The target is a response regulatory domain-containing protein from Pseudomonadaceae: MKPLLRILHVEDVPSIQVVTRIALEKLGGFEVLSCASAQEALQQAPVFKPDMILLDVMLPQISGIELLRQLASLIDLQQTPVVLLTGQPDDPADPEELQRLGVRKLLHKPFDPLQLATKLNEIWNAEHE

The starting design is a 90-residue minibinder: MSEEDRERFRELLRRIFERYPELEERYGEFLGLVPPARDPEGRPVLLVEREDGSVVAKPLEEIMEFFSEIQRMFDREAHEILYELGELLA

Predicted starting complex, target first:
């Protein structure tokens, strides 16, 4: 089974971005590329070739869901599990669309950075059982 | 971590503790932070110098708990301080 290594992290709030990166890199041992915007994520994702995308639904200019719709033409989202971070109780799109966009899990904010690496590994391992 | 980075880190912590004095009781030892290290199992740890000159290893999880408490606050200045603290530690 291939271990999870490369995570694309899309988060525009600087404090959340840096805390998450520390948690994933230093506690989780992952290779993390952090993007502060949808535009940056669209430019970097095809080059970075992530194993997993960790994505805030709320981004400036366009939503995380719209970002995923655009990413679908650039990388294979069916082979790249997506974990959405949301601050709202309702799903950001219908379940069928979330599945088509590669979304495997919704994590509600605020999330515990101490548990994040473990949760991402659990999601990854479930994909490969 | 340079000596300038350590002094900035302490300054930022003092600003957090001024705003939230109850956090100093639990996390005030981080004012003594020195460059990070790893424990014998290879896990990252923080080294903290106490006033008597002794150095104590603390697991990285302890500062992440502190950061998590700040992250949950609805306080823009605290979040700005948190960002700088994280950048210095990263």
């Amino acid at each position: 089974m291939k271990p999870l290594l490369r995570i694309l992290h899309v988060e525009d709030v600087p404090s959340i971005q840096v805390v998450t990166r520390i948690a994933l890199e230093k506690l989780g041992g992952f290779e993390v590329l952090s993007c502060a915007s949808a535009q940056e994520a669209l430019q970097q994702a095809p080059v970075f070739k992530p194993d997993m995308i960790l994505l805030d639904v709320m981004l400036p200019q366009i939503s995380g869901i719209e970002l995923l719709r655009q990413l679908a033409s650039l990388i294979d989202l069916q082979q790249t599990p997506v974990v959405l971070l949301t601050g709202q109780p309702d799903d950001p799109a219908d379940p069928e669309e979330l599945q088509r966009l590669g979304v495997r899990k919704l994590l509600h904010k605020p999330f515990d950075p101490l548990q994040l690496a473990t949760k991402l590994n659990e999601i990854w391992n479930a994909e490969h059982e | 971590m340079s000596e300038e980075d350590r002094e900035r880190f302490r300054e930022l912590l003092r600003r957090i503790f001024e705003r939230y004095p109850e956090l100093e009781e639990r996390y005030g030892e981080f004012l003594g932070l020195v460059p990070p290290a790893r424990d014998p199992e290879g896990r990252p740890v923080l080294l903290v110098e106490r006033e008597d000159g002794s150095v104590v290893a603390k697991p990285l999880e302890e500062i992440m708990e502190f950061f998590s408490e700040i992250q949950r606050m609805f306080d823009r200045e605290a979040h700005e301080i948190l960002y700088e603290l994280g950048e210095l530690l990263a």

The site is largely nonpolar, combining a helical stretch of the target, from P14 to L27, with the segment from P110 to L114. The binder meets it with helix 3, from L60 to R72, and helix 4, from H79 to E87. Every mutation is made in the binder. All structures and binding effects here are computed, and none was measured in an experiment.

## Positions 68 and 86

What happens when two small interface residues grow, with S68->E and G86->V? The variant is predicted to bind far worse, and the starting design remains the running best. Originally, binder S68 rests against target P113, while binder G86 grazes target V18 and I22. The variant cannot be placed reliably on the target, so its contacts are unknown. Crowding is a plausible cause, but either mutation could be responsible.

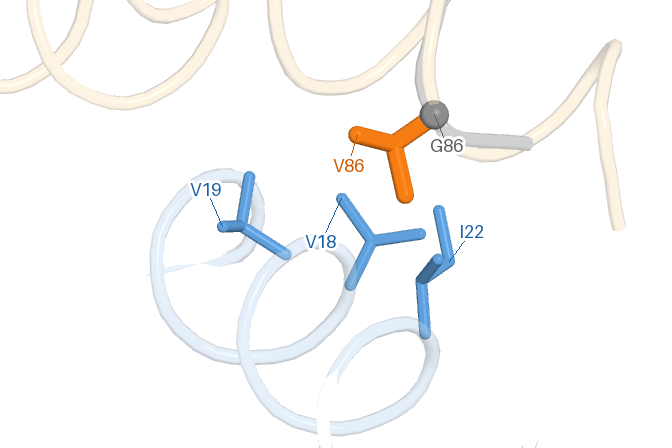
G86->V near target V18, V19 and I22, with the variant laid onto the earlier design's pose, the old residue in gray, the new in orange and the target's residues in blue. Only one of the repeated predictions is pictured each time, with dashes for its possible hydrogen bonds; the description keeps to bonds found in a majority of the models.

## Position 83

Does helix 4 need its tyrosine ring? Y83->A is predicted to be neutral and is not kept. The tyrosine lies against target P14, S15 and V18, and alanine retains P14 and S15. Binder H79 also stops packing against target S15. The lost contacts apparently contribute little.

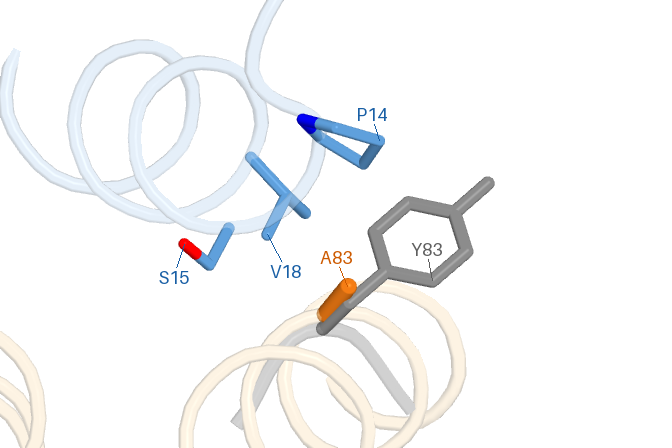
Y83->A beside target P14, S15 and V18.

## Positions 67 and 83

And if F67->I accompanies Y83->A? Computed binding drops sharply, and the pair is discarded. Binder F67 had pressed against target V19, and binder Y83 against target P14, S15 and V18, but now no dependable binding arrangement emerges. Since Y83->A alone is tolerated, suspicion falls on F67->I, by itself or in combination. A shorter, branched side chain may be unable to fill the ring's space.

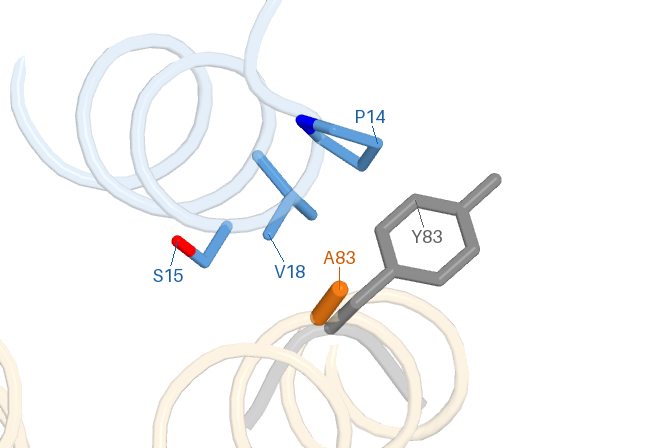
The Y83->A half of the pair, with target P14, S15 and V18.

## Position 87

What does reversing a charge with E87->K do? Predicted binding stays about the same, so glutamate remains. Binder E87 contacts target V18 and forms a salt bridge with target R21, whereas lysine loses the bridge and only skims V18. This ion pair seems to be worth little, as is common where water competes for the charges.

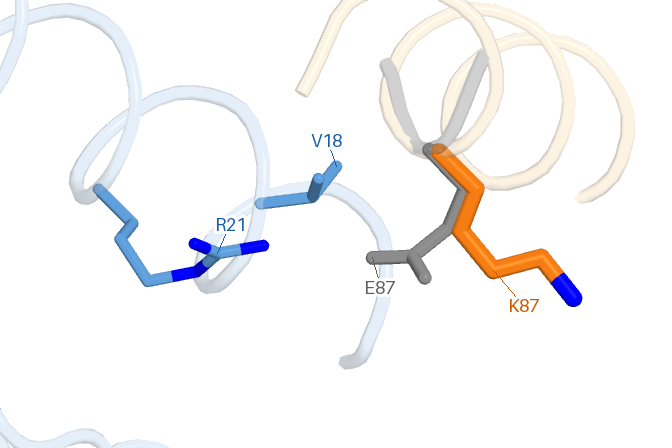
E87->K next to target V18 and R21.

## Position 65

Does E65->D matter, given that it keeps the charge and removes one methylene group? It is predicted to be deleterious and is set aside. Glutamate leans on target L114, which aspartate hardly reaches. The likely lesson is that the carbon stem of a charged residue can supply useful nonpolar contact.

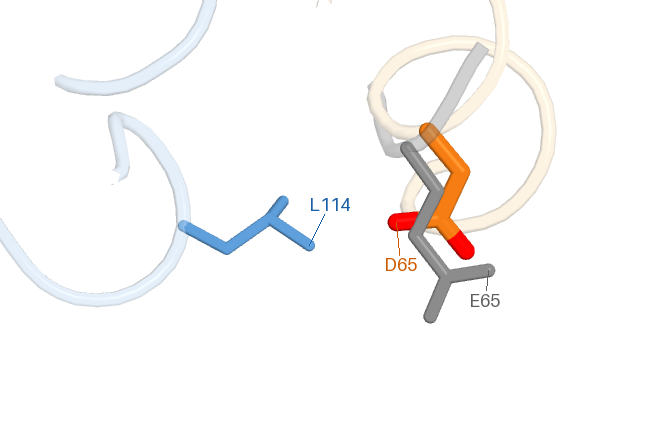
E65->D beside target L114.

## Position 64

How does an aromatic ring fare in the middle of the interface? M64->Y comes out far behind in the prediction, and methionine stays. Binder M64 nestles among target V19, I22, A23 and L114, while the tyrosine variant yields no trustworthy complex. A flexible, nonpolar chain probably fits this hollow in a way that a rigid ring with a polar tip cannot.

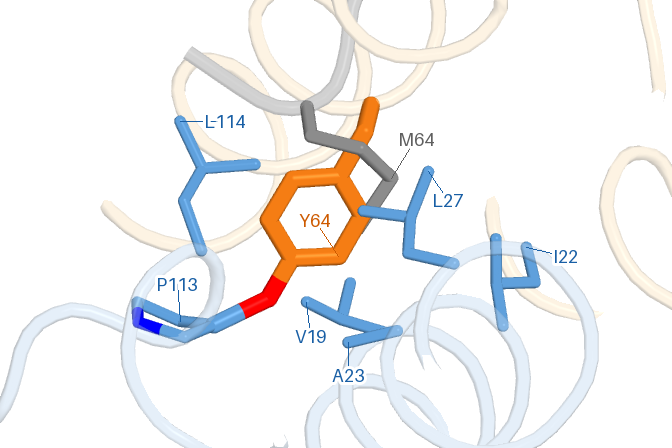
M64->Y among target V19, I22, A23, L27, P113 and L114.

## Positions 65 and 90

What comes of two longer side chains, E65->R and A90->Q? The variant is predicted to bind better and becomes the running best, carrying both forward. Arginine preserves the contact that glutamate made with target L114. At the binder's C-terminus, alanine only brushed target R21, I22 and K26, while glutamine settles against I22. That firmer contact may help, but neither mutation is tested alone, so the credit cannot be assigned.

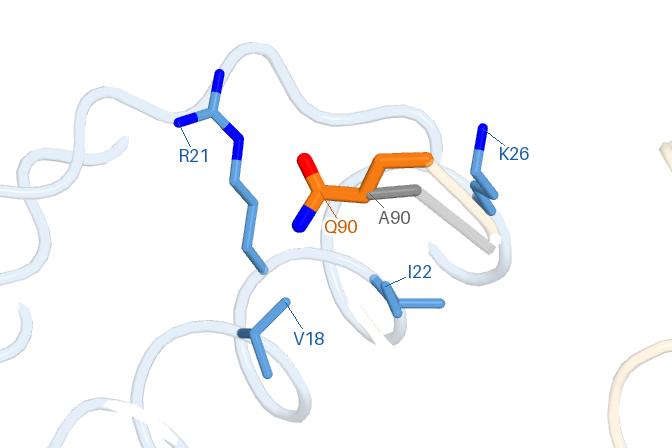
A90->Q with target V18, R21, I22 and K26.

## Position 18

Does trimming a glutamate in helix 1, E18->A, affect the complex? Computed binding is essentially unchanged, and the mutation is not adopted. Neither residue has a lasting contact with the target. Elsewhere, binder E87 regains its salt bridge with target R21, which again suggests that this bridge counts for little.

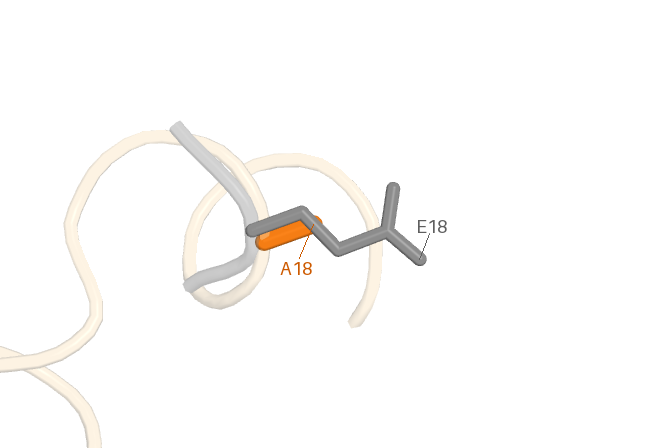
E18->A, with no target residue close enough to be drawn.

## Position 7

Would a full charge reversal in that helix, E7->R, register? It is predicted to be neutral, leaving the running best as it is. Neither glutamate nor arginine engages the target steadily here, which probably explains the indifference.

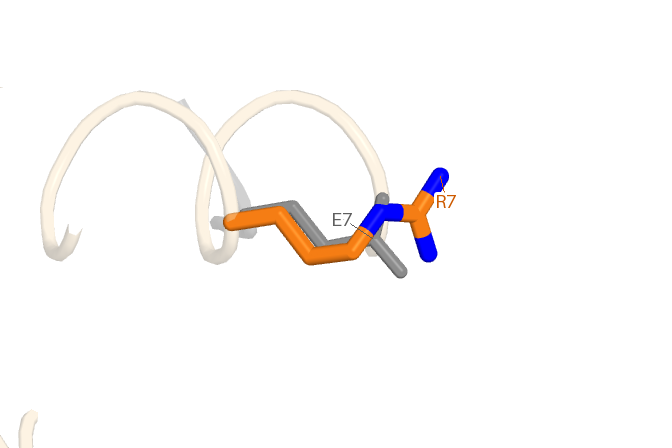
E7->R, with no target residue in drawing range.

## Position 71

What if an amide in helix 3 gives way to a thioether, with Q71->M? Computed binding goes up, and this variant is the new running best. Glutamine touched target I16 alone. Methionine keeps that contact and adds target V19, F111 and P113, spanning both parts of the site. These neighbors are all nonpolar, so a flexible hydrophobic chain plausibly suits them better than an amide that needs hydrogen bond partners.

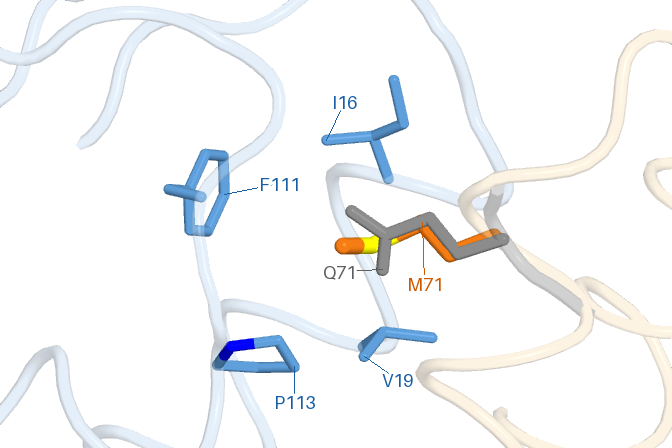
Q71->M among target I16, V19, F111 and P113.

## Position 79

Can one hydrogen-bonding residue stand in for another, as in H79->S? The variant is predicted to bind worse, so histidine is retained. Binder H79 both hydrogen bonds to target S15 and packs against it, whereas serine scarcely meets it. Binder M71 also loses target I16 and P113, while binder P44 picks up target K26. Serine seems too short for the bond, and the binder may shift as a result.

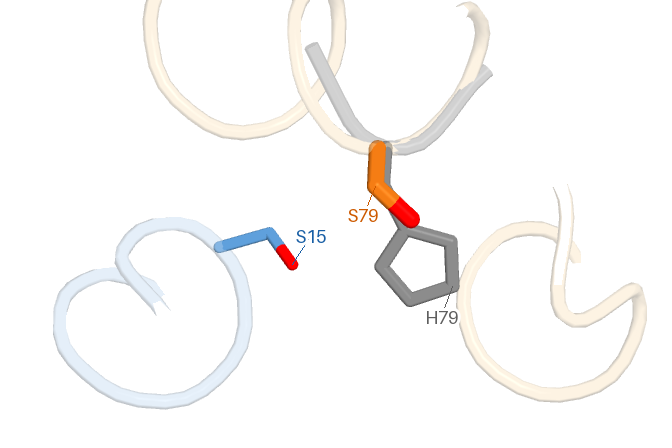
H79->S beside target S15.

## Positions 23 and 73

What do L23->Y in helix 2 and M73->L in a loop do together? They are predicted to be tolerated, without a gain, and neither is kept. These positions make no persistent target contact before or after, consistent with the unchanged result.

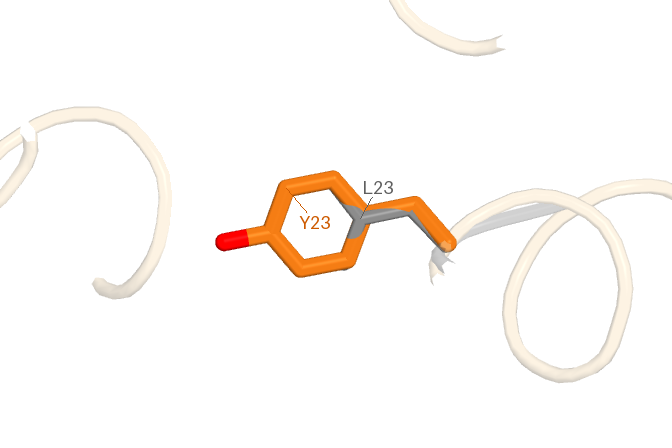
L23->Y, with no target residue near enough to show.

## Position 73

Does M73->L behave differently on its own? It comes out level in the prediction and is also left out. Leucine, like methionine, has no stable hold on the target here. The previous pair is therefore unlikely to hide two opposing effects.

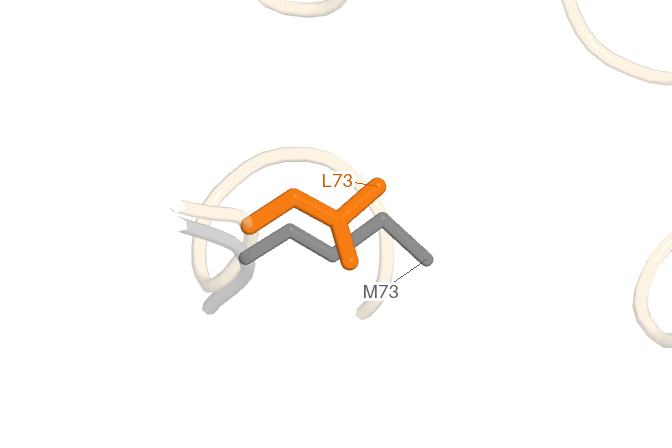
M73->L, with no target residue close enough to appear.

## Position 35

What about replacing a proline in strand 1, with P35->E? The mutation is predicted to be advantageous and joins the running best. Neither residue makes steady contact with the target, so the contacts do not explain the gain. An effect on the binder's own fold is conceivable, since proline often fits poorly in strands.

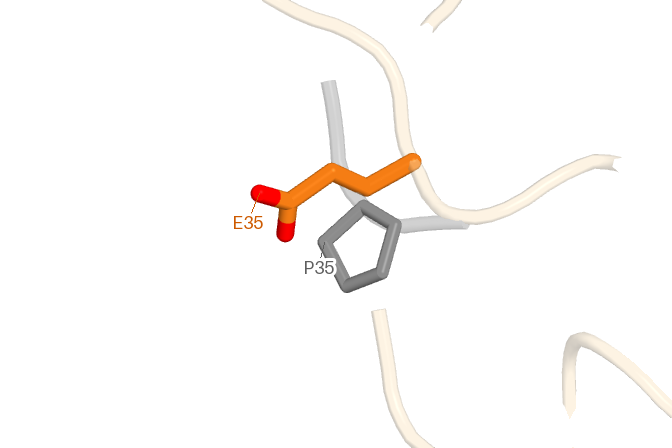
P35->E, with no target residue within drawing distance.

## Position 87 again

Does E87->K act differently in the current running best? Once more, computed binding holds about level, and glutamate stays. This time binder E87 has only its packing against target V18 to lose, and lysine reduces that to a glancing touch. Either charge appears acceptable here.

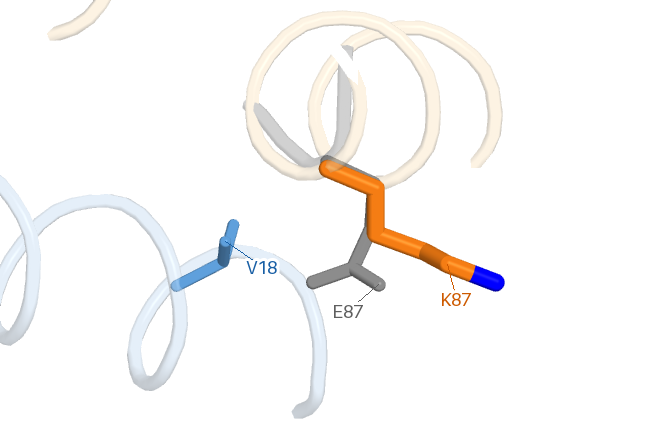
E87->K beside target V18.

## Position 86

How does a polar side chain fare in place of glycine, with G86->N? It is predicted to be severely damaging and is rejected. Glycine sits just within reach of target V18 and I22, and with asparagine the binder finds no convincing placement. Helix 4 probably passes too close to the target to leave room for a side chain of this size. The same crowding could explain the earlier variant containing G86->V, though the effect of S68->E remains unknown.

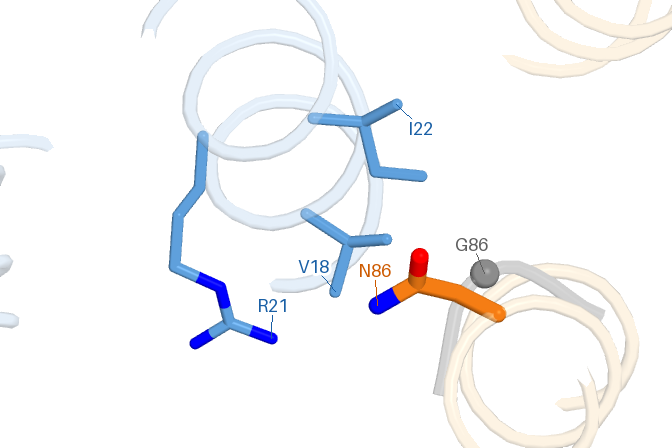
G86->N near target V18, R21 and I22.

## The resulting design

The overall best carries P35->E, E65->R, Q71->M and A90->Q, and is predicted to bind far better than the start, with a confidently modelled interface. Its sequence is: MSEEDRERFRELLRRIFERYPELEERYGEFLGLVEPARDPEGRPVLLVEREDGSVVAKPLEEIMRFFSEIMRMFDREAHEILYELGELLQ

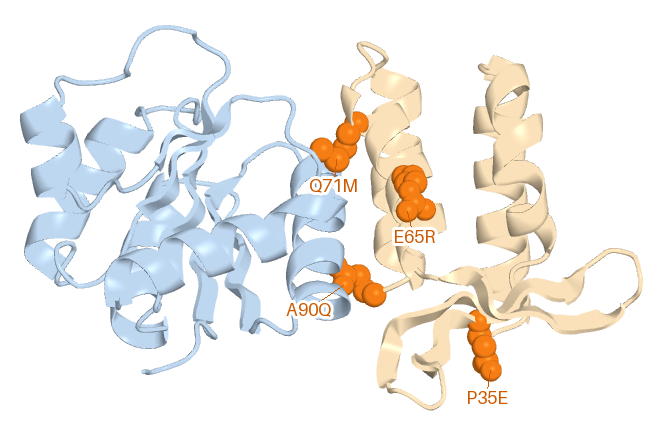
The whole final complex, with the target in pale blue, the binder in pale orange and the side chains that differ from the start as orange spheres.

## What this target wants

The predictions favor a nonpolar core on binder helix 3: flexible M64 among target V19, I22, A23 and L114, aromatic F67 on target V19, and M71 reaching target V19, F111 and P113. Around it, they favor a side chain at binder position 65 long enough to lie on target L114, and histidine at 79 to hydrogen bond with target S15. Binder Q90, against target V18 and I22, is favored together with R65, while binder E35 helps for reasons the contacts leave open. Binder L60, E61, R72 and L82 also line the interface, but their preferences are untested.

The ring at binder position 83 and the charge at 87 appear dispensable. The predictions argue against tyrosine at 64, shorter side chains at 65 or 79, and probably isoleucine at 67. They also favor keeping glycine at 86, where both variants with a larger residue fall far behind.